Side-chain changes in a nanobody modeled against a bacterial serine aminopeptidase S33 domain protein

The starting design is a nanobody that rests its CDR2 and CDR3 loops on a serine aminopeptidase S33 domain-containing protein from Pseudomonadota. All structures and outcomes here are computed, and none has been tested by experiment.

Target: MAERRKFTIPGPAGALEGVVHLPEGEPRAIAVVAHPLPIDGGTMDNKVVTTLTNTFVDLGCAAFRFNFRGVGGSAGEFTGGDGELDDLIAVAHFAYDQFGDLPLILSGFSFGGNVAARAAQSLKPRHLVLVGPAVHRFAAPMTELSSDMPHVAQETLLIHGEKDEIVSLADVLVWAAPQQFPVVVVPDTGHFFHKRLPLLASLVRRHFEGVAL

Starting design: QVQLQQSGGGLVQAGGSLRLSCAASGRTFSIAVMGWFRQAPGKEREFVGGIAWASRYTTYADSVRGRFTISRDDAKATVYLQMNSLKPEDTAVYYCATNDEGALTDLASFYDIWGQGTQVTVSS

Predicted starting complex, target first:
């Protein structure tokens, strides 16, 4: 099992808590994984998030998962994306402080995918790995989510469940088409990849086979 | 795994109040969400409201907003549904539920683990 170390850092809205997973030997890259919507129960312990994190550590990354503001031991309150963007950037800077100028992978699930794509605009990671990303702002009467997911310039792996009941495949295909990169569609699979998490991990590993991180 | 034990409920006159409890046991550290549903005779289960554990965010169906409040007691691993200003149309069997996916949603099909149900009857 890869070594895990809890951390707490000063974030933009106060303390941010997380866990870094360390590979055997020296890390080859940094991976930062963003979790799904906090107000719908998302945390750094989400099964898609931990599957991604474990896969990145198996690939030789120092892999970070963290709680956005207002979640668990992280201070502050949910902002719908803008503050959470700042939180992700703070964790990425912390990772650079700990491990030096290594190649960066940003990754996220659902809401976390939206935030990761936004963070890629400034952090300019080598790779972006998105699972079921929230391509549209959520139109919730009680919350106002910040923005639609921007187009991205990075080498991007996007994995989506065919039967995703939260973020429709059609919307993701509309988002991806102008950018002319493929979408990996997993048949008979919902938003949370129930009974498909090993396949998700395999798709990520295969994407990086023969790829310099 | 997690087991949910409900308590509270009963008969109350319109305008009255009741508090339902949902106590979790087993692997309670894995609970990320708790939803409340209700089912009147001959009707489908209806979302009432829920709580995202780590963020403490609560949400409510429009029909109960302002009258019902969800709270939690971490030490007892228990969630409460405080029901005020009760109406005869609130009469139903109330269920608490959680899921392994960690998703707070109004779709009952996402919930794997259900409490046994508690009857609430509101007389006019």
């Amino acid at each position: 099992m890869a070594e895990r170390r809890k951390f707490t850092i000063p974030g933009p809205a106060g303390a941010l808590e997380g866990v870094v997973h360390l590979p055997e030997g020296e890390p080859r890259a940094i991976a930062v994984v963003a979790h799904p919507l906090p107000i719908d129960g998302g945390t750094m312990d989400n099964k898609v998030v931990t599957t991604l994190t474990n896969t990145f550590v198996d690939l030789g990354c120092a892999a970070f998962r963290f709680n956005f503001r207002g979640v668990g031991g992280s201070a502050g309150e949910f902002t719908g994306g803008d503050g959470e963007l700042d939180d992700l950037i703070a964790v990425a800077h912390f990772a650079y402080d700990q491990f030096g100028d290594l190649p960066l992978i940003l990754s996220g699930f659902s809401f976390g995918g939206n935030v990761a794509a936004r963070a890629a605009q400034s952090l300019k990671p080598r790779h972006l790995v998105l699972v079921g990303p929230a391509v549209h702002r959520f139109a919730a009467p009680m919350t106002e989510l910040s923005s639609d997911m921007p187009h991205v310039a990075q080498e991007t792996l996007l994995i989506h469940g065919e039967k995703d009941e939260i973020v429709s495949l059609a919307d993701v295909l509309v988002w991806a088409a102008p950018q002319q990169f493929p979408v990996v569609v997993v048949p008979d699979t919902g938003h949370f990849f129930h009974k498909r998490l090993p396949l998700l991990a395999s798709l990520v590993r295969r994407h990086f086979e023969g790829v310099a991180l | 795994q997690v087991q949910l034990q409900q308590s509270g409920g009963g008969l109350v006159q319109a305008g009255g109040s009741l508090r339902l409890s949902c106590a979790a046991s087993g692997r309670t550290f894995s609970i990320a969400v708790m939803g409340w549903f209700r089912q009147a005779p001959g009707k489908e289960r209806e979302f009432v409201g829920g709580i995202a554990w780590a963020s403490r965010y609560t949400t409510y169906a429009d029909s109960v907003r302002g009258r019902f409040t969800i709270s939690r007691d971490d030490a007892k691993a228990t969630v409460y549904l405080q029901m005020n200003s009760l109406k005869p149309e609130d009469t139903a069997v109330y269920y608490c539920a959680t899921n392994d996916e960690g998703a707070l949603t109004d779709l009952a099909s996402f919930y794997d683990i259900w409490g046994q149900g508690t009857q609430v009857t509101v007389s006019s």

Numbering is sequential along each chain, with no antibody scheme. In CDR2, Ala54 and Ser55 hydrogen-bond to the backbone of target Gly72 and Pro38, respectively, and Tyr57 lies against target Ile39. In CDR3, Leu104 packs against target Asp40 and shares a backbone hydrogen bond with it. Glu101, Ala103 and Phe110 surround target Phe192, with Glu101 also bonding to target His194 and Phe110 touching target Glu165. All changes are in the nanobody, and each mutant is built on and compared with the current lead, initially this design.

1. Ala54Thr/Ala103Asp ranks far worse, and no reliable binding pose emerges. Aspartate puts a charge where alanine met the ring of target Phe192, close to the acidic target Asp40. That mismatch is a plausible cause, though the branched threonine near target Gly72 may contribute.

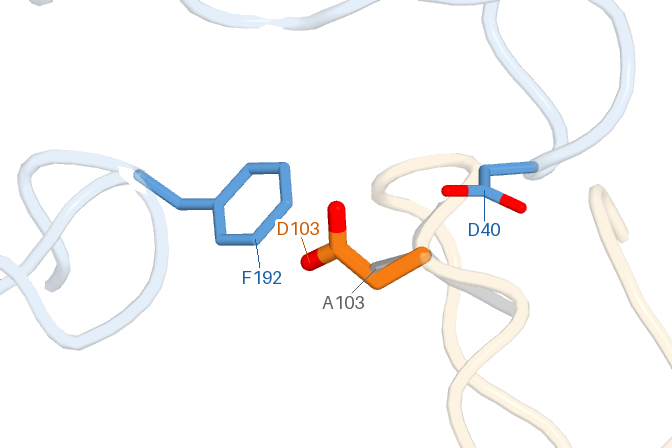
Ala103Asp is overlaid on the earlier pose near target Asp40 and Phe192, with the old side chain gray, the new one orange and target residues blue. Here and below, any dashes link polar atoms that lie close in one sampled model; only those that persist from model to model count as bonds in the text.

2. Ser55Thr/Asp100Pro/Gly102Ile is predicted to weaken binding greatly, leaving the pose uncertain. In the lead, Ser55 bonds to target Pro38, Asp100 grazes target Lys47, and Gly102 skims target Asp40, Gly41 and Gly42. Added bulk at 55 or 102, or proline's constraint on the backbone, could each disturb this fit.

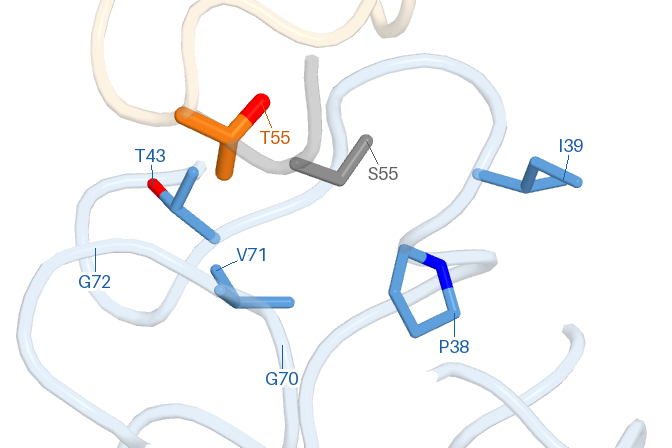
Ser55Thr is shown with target Pro38, Ile39, Thr43 and Gly70 to Gly72.

3. Phe110Tyr ranks better and becomes the current lead. The ring stays against target Phe192, while packing on target Glu165 gives way to a hydrogen bond. The added hydroxyl probably helps by offering that carboxylate a polar partner.

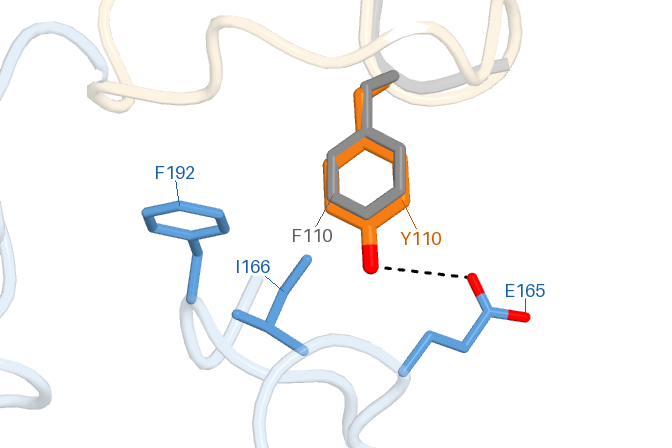
Phe110Tyr is shown with target Glu165, Ile166 and Phe192.

4. For Tyr57Ser/Leu107Arg/Tyr110Phe, the prediction is much weaker binding. The mutant removes the ring that covered target Ile39 and the hydroxyl that bonded to target Glu165, and replaces a leucine that brushed the same glutamate. Without a dependable pose, these effects cannot be separated.

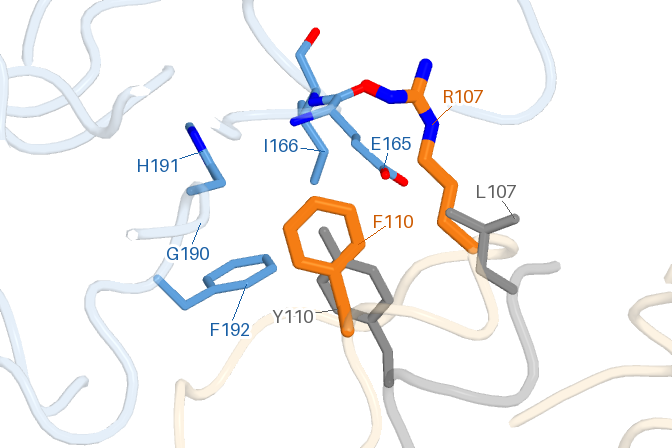
Tyr110Phe and Leu107Arg are shown near target Glu165, Ile166 and Phe192.

5. Glu101Asp/Leu107Arg/Ala108Pro is predicted to strengthen binding, and all three changes are carried forward. Arg107 turns a marginal contact with target Glu165 into a salt bridge. The shorter Asp101 keeps a backbone hydrogen bond to target Asn46 and packing on target Phe192, but loses the bond to target His194. Position 108 has no consistent target contact before or after, though proline may stiffen CDR3. Charge pairing is an attractive explanation, but no change is tested alone.

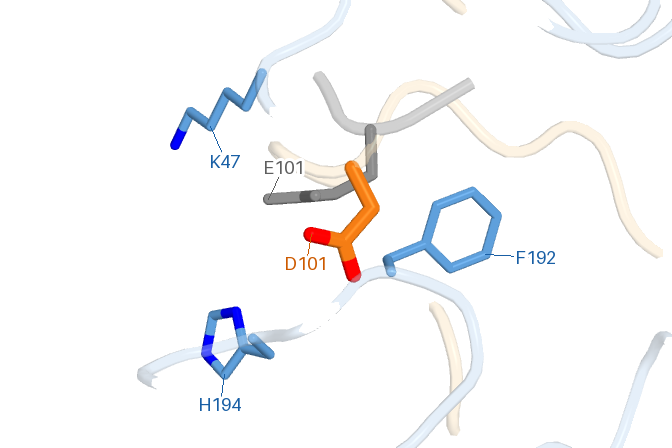
Glu101Asp is shown with target Lys47, Phe192 and His194.

6. Ser55Trp/Arg56Ser/Gly102Ser ranks far below the current lead and yields no trustworthy pose. Arg56 had no stable target contact, so the likelier problems are the large indole replacing the serine bonded to target Pro38, and the new side chain at 102 beside target Gly41 and Gly42.

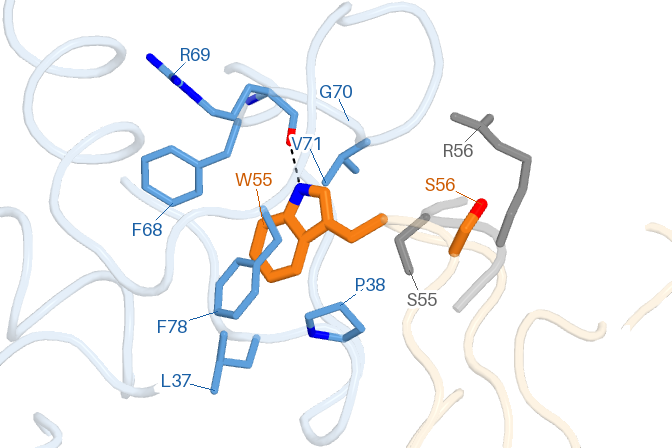
Ser55Trp and Arg56Ser are shown near target Pro38, Gly70, Val71 and Phe78.

7. Phe29Ser/Tyr57Ser is predicted to diminish binding. Position 29, in CDR1, makes no lasting target contact in either form. Ser57 still touches target Ile39, and nanobody Phe47 gains contact with target Met142. Serine presumably covers less of the isoleucine than tyrosine does, although losing Phe29 could also unsettle CDR1.

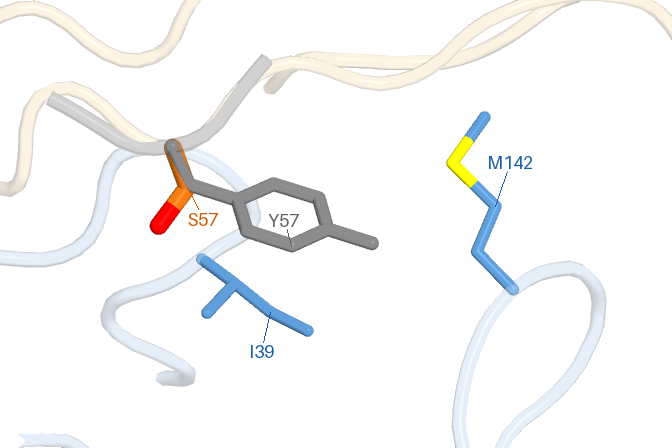
Tyr57Ser is shown with target Ile39 and Met142.

8. A large drop in predicted binding follows Arg56Tyr/Gly102Leu/Tyr110Lys, whose placement on the target is unresolved. Lysine could in principle pair with target Glu165, but it gives up the ring against target Phe192. Leucine may crowd the target backbone that Gly102 skimmed, while position 56 had no regular contact to lose.

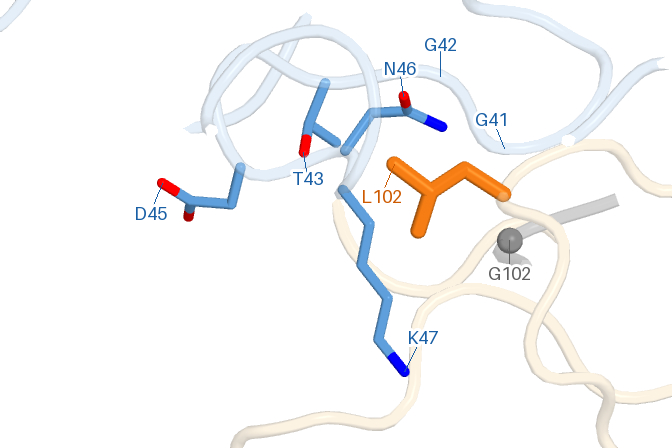
Gly102Leu is overlaid on the earlier pose beside target Gly41, Gly42, Asn46 and Lys47.

9. Tyr57Ile/Asp101Ala/Arg107Lys ranks much worse, with no convincing pose. It removes the ring on target Ile39, trims the acidic side chain beside target Phe192 and shortens the salt-bridge partner of target Glu165. Keeping hydrophobicity at 57 and positive charge at 107 is not enough in this combination.

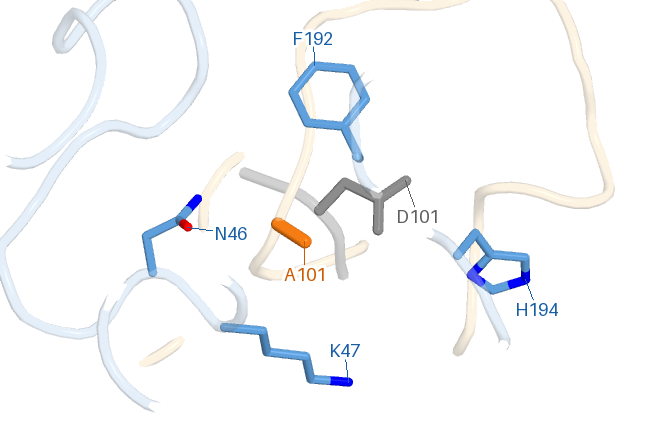
Asp101Ala is shown with target Asn46, Lys47, Phe192 and His194.

10. Met34Leu/Tyr110Phe is predicted to boost binding and becomes the current lead. Phe110 gives up the hydrogen bond to target Glu165 but packs against it and against target Ile166 and Phe192. Asp101 now packs on target His194, and Ala103 gains a backbone hydrogen bond with target Asp40. Position 34 in CDR1 stays off the target, so any effect of leucine is probably indirect. Since tyrosine was favored in mutant 3, either the preference at 110 depends on its surroundings or Leu34 outweighs the lost hydroxyl.

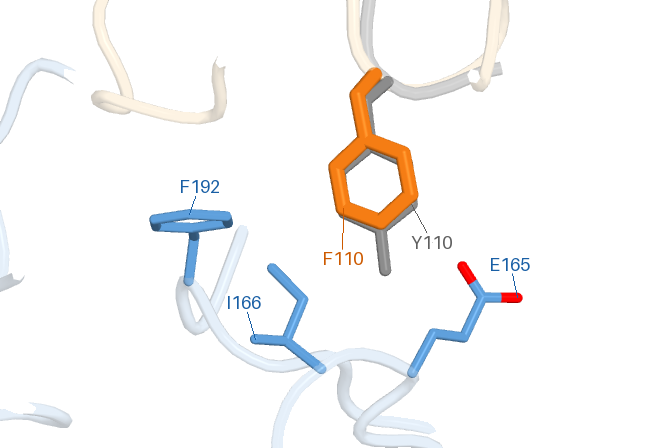
Tyr110Phe is shown with target Glu165, Ile166 and Phe192.

11. Val33Ile/Tyr57Ser is predicted to weaken binding sharply. Like valine, Ile33 only brushes target Asp40 and Gly41. Tyr57 spans target Ile39 and Met142 in the current lead, whereas serine reaches only Ile39. The Asp101 packing and Ala103 hydrogen bond gained in mutant 10 also disappear. Tyr57Ser recurs in mutants 4 and 7, making it the main suspect, although it is never tested alone.

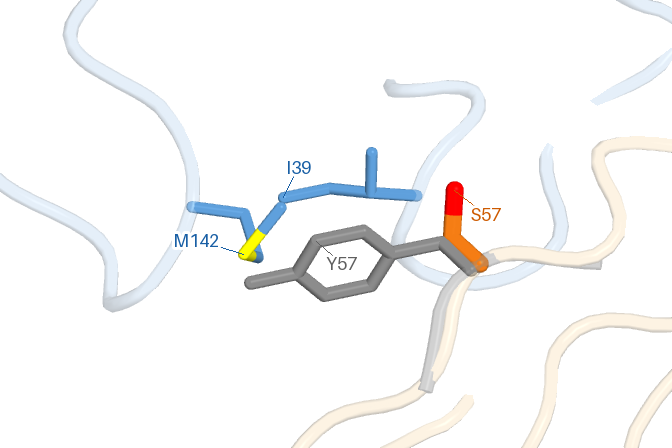
Tyr57Ser is shown beside target Ile39 and Met142.

12. Ser55Tyr on its own ranks far worse. Tyrosine trades the hydrogen bond to target Pro38 for one to the backbone of target Phe78, and packs against target Pro38, Ile39, Gly70, Val71 and Phe78. In CDR3, however, Asp101 loses hold of target His194, and Ala103 loses its bond to target Asp40. The larger residue appears to shift the nanobody, gaining local contact at the expense of the wider fit.

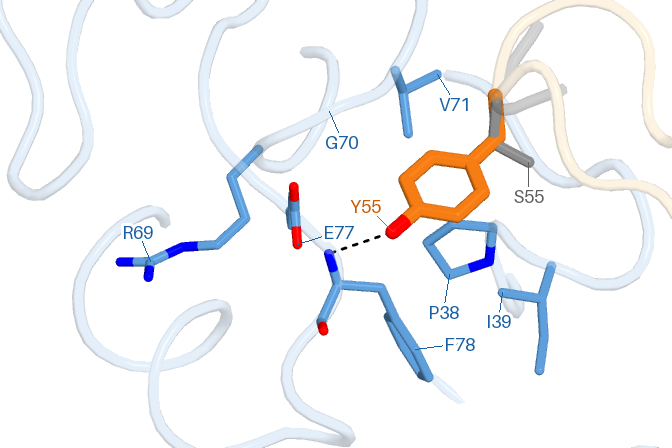
Ser55Tyr is shown with target Pro38, Ile39, Gly70, Val71 and Phe78.

13. With Ala54Gly/Leu104Trp/Arg107Pro, predicted binding diminishes greatly and the pose becomes unreliable. Ala54 and Leu104 made backbone bonds to target Gly72 and Asp40, which a more flexible glycine and a bulkier tryptophan might disturb. Arg107 only grazes target Glu165 in this lead, so proline may matter more for loop shape than for lost contact.

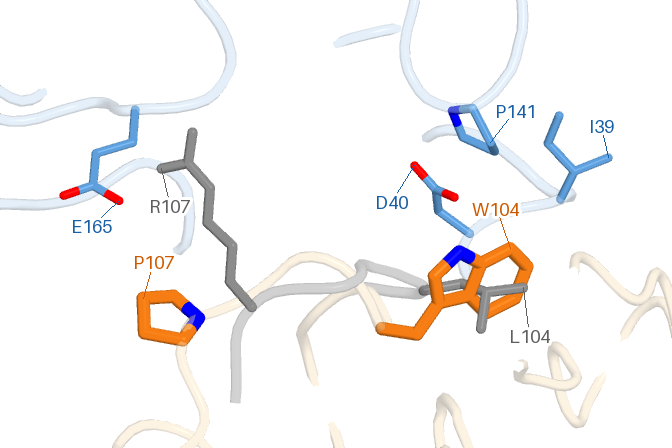
Leu104Trp and Arg107Pro are shown with target Ile39, Asp40, Pro141 and Glu165.

14. The single change Tyr57Met is predicted to weaken binding substantially. Methionine keeps contact with target Ile39 but lies toward target Pro38 and Phe78, leaving target Met142. Together with the serine and isoleucine mutants, this suggests that the site favors tyrosine's broad, rigid ring over hydrophobicity alone.

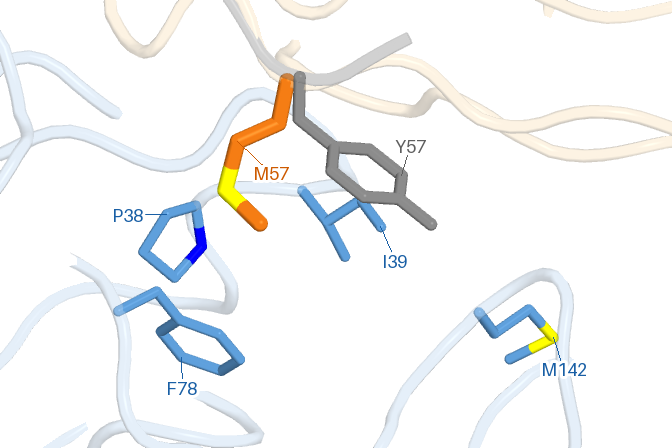
Tyr57Met is shown with target Pro38, Ile39, Phe78 and Met142.

15. Ala32Glu/Asp100Thr/Leu104Arg falls far behind the current lead in rank. Glu32 in CDR1 packs more closely on target Gly41 than alanine did. Thr100 loses the salt bridge that Asp100 makes with target Lys47 in this lead, although Asp101 takes it over. Arg104 lies against target Ile166 instead of pairing with target Asp40, and both 103 and 104 lose their backbone bonds to that aspartate. Losing this anchor probably outweighs the new contacts.

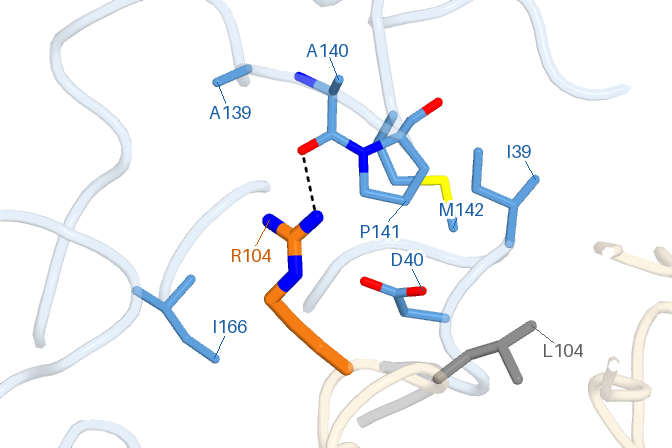
Leu104Arg is shown with target Ile39, Asp40, Met142 and Ile166.

16. Asp100Tyr/Asp101Leu/Gly102Ser is predicted to diminish binding severely, and no credible pose is found. It removes the carboxylates that engage target Lys47 and His194 and adds a side chain where Gly102 fits close to the target. Any of these could be responsible.

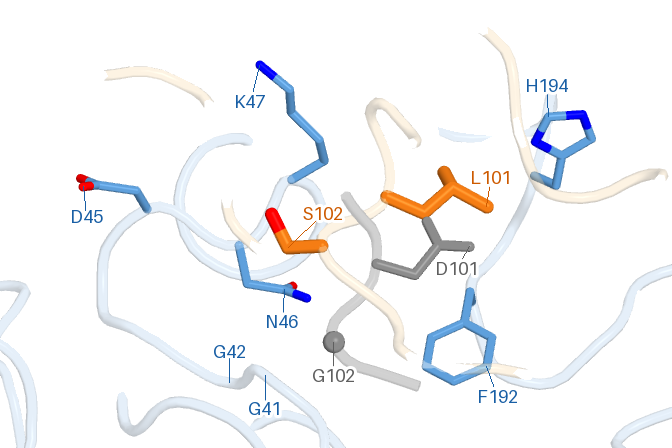
Asp101Leu and Gly102Ser are shown near target Gly41, Gly42, Asn46, Lys47, Phe192 and His194.

The best design overall is mutant 10, which ranks far better than the start and has a confidently modeled interface. It carries Met34Leu/Glu101Asp/Leu107Arg/Ala108Pro, with position 110 back to phenylalanine.

Final design: QVQLQQSGGGLVQAGGSLRLSCAASGRTFSIAVLGWFRQAPGKEREFVGGIAWASRYTTYADSVRGRFTISRDDAKATVYLQMNSLKPEDTAVYYCATNDDGALTDRPSFYDIWGQGTQVTVSS

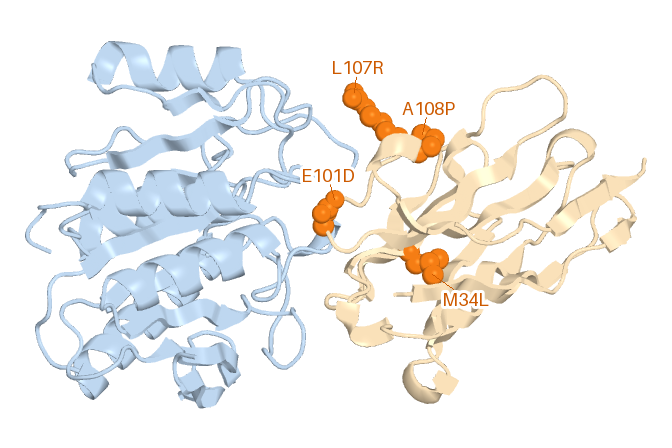
The final complex is shown with the target pale blue, the nanobody pale orange and side chains that differ from the start as orange spheres.

Against this target, the predictions favor a CDR2 with small residues at 54 and 55, bonded to the backbone of target Gly72 and Pro38, and tyrosine at 57 across target Ile39 and Met142. In CDR3, they favor aspartates at 100 and 101 facing target Lys47 and His194, glycine at 102, and Ala103 and Leu104 holding target Asp40 through backbone bonds. Position 110 suits an aromatic ring against target Phe192. Arginine at 107 complements target Glu165, though its salt bridge does not persist in the final model.

The clearest changes to avoid are a bulky residue at 55 and loss of the ring at 57, each of which ranks far worse as a single change. Side chains at 102, charge at 103 and larger residues at 104 are also disfavored, though only in combination with other changes. Extra local contacts are not predicted to help when they cost CDR3 its hold on target Asp40 and His194.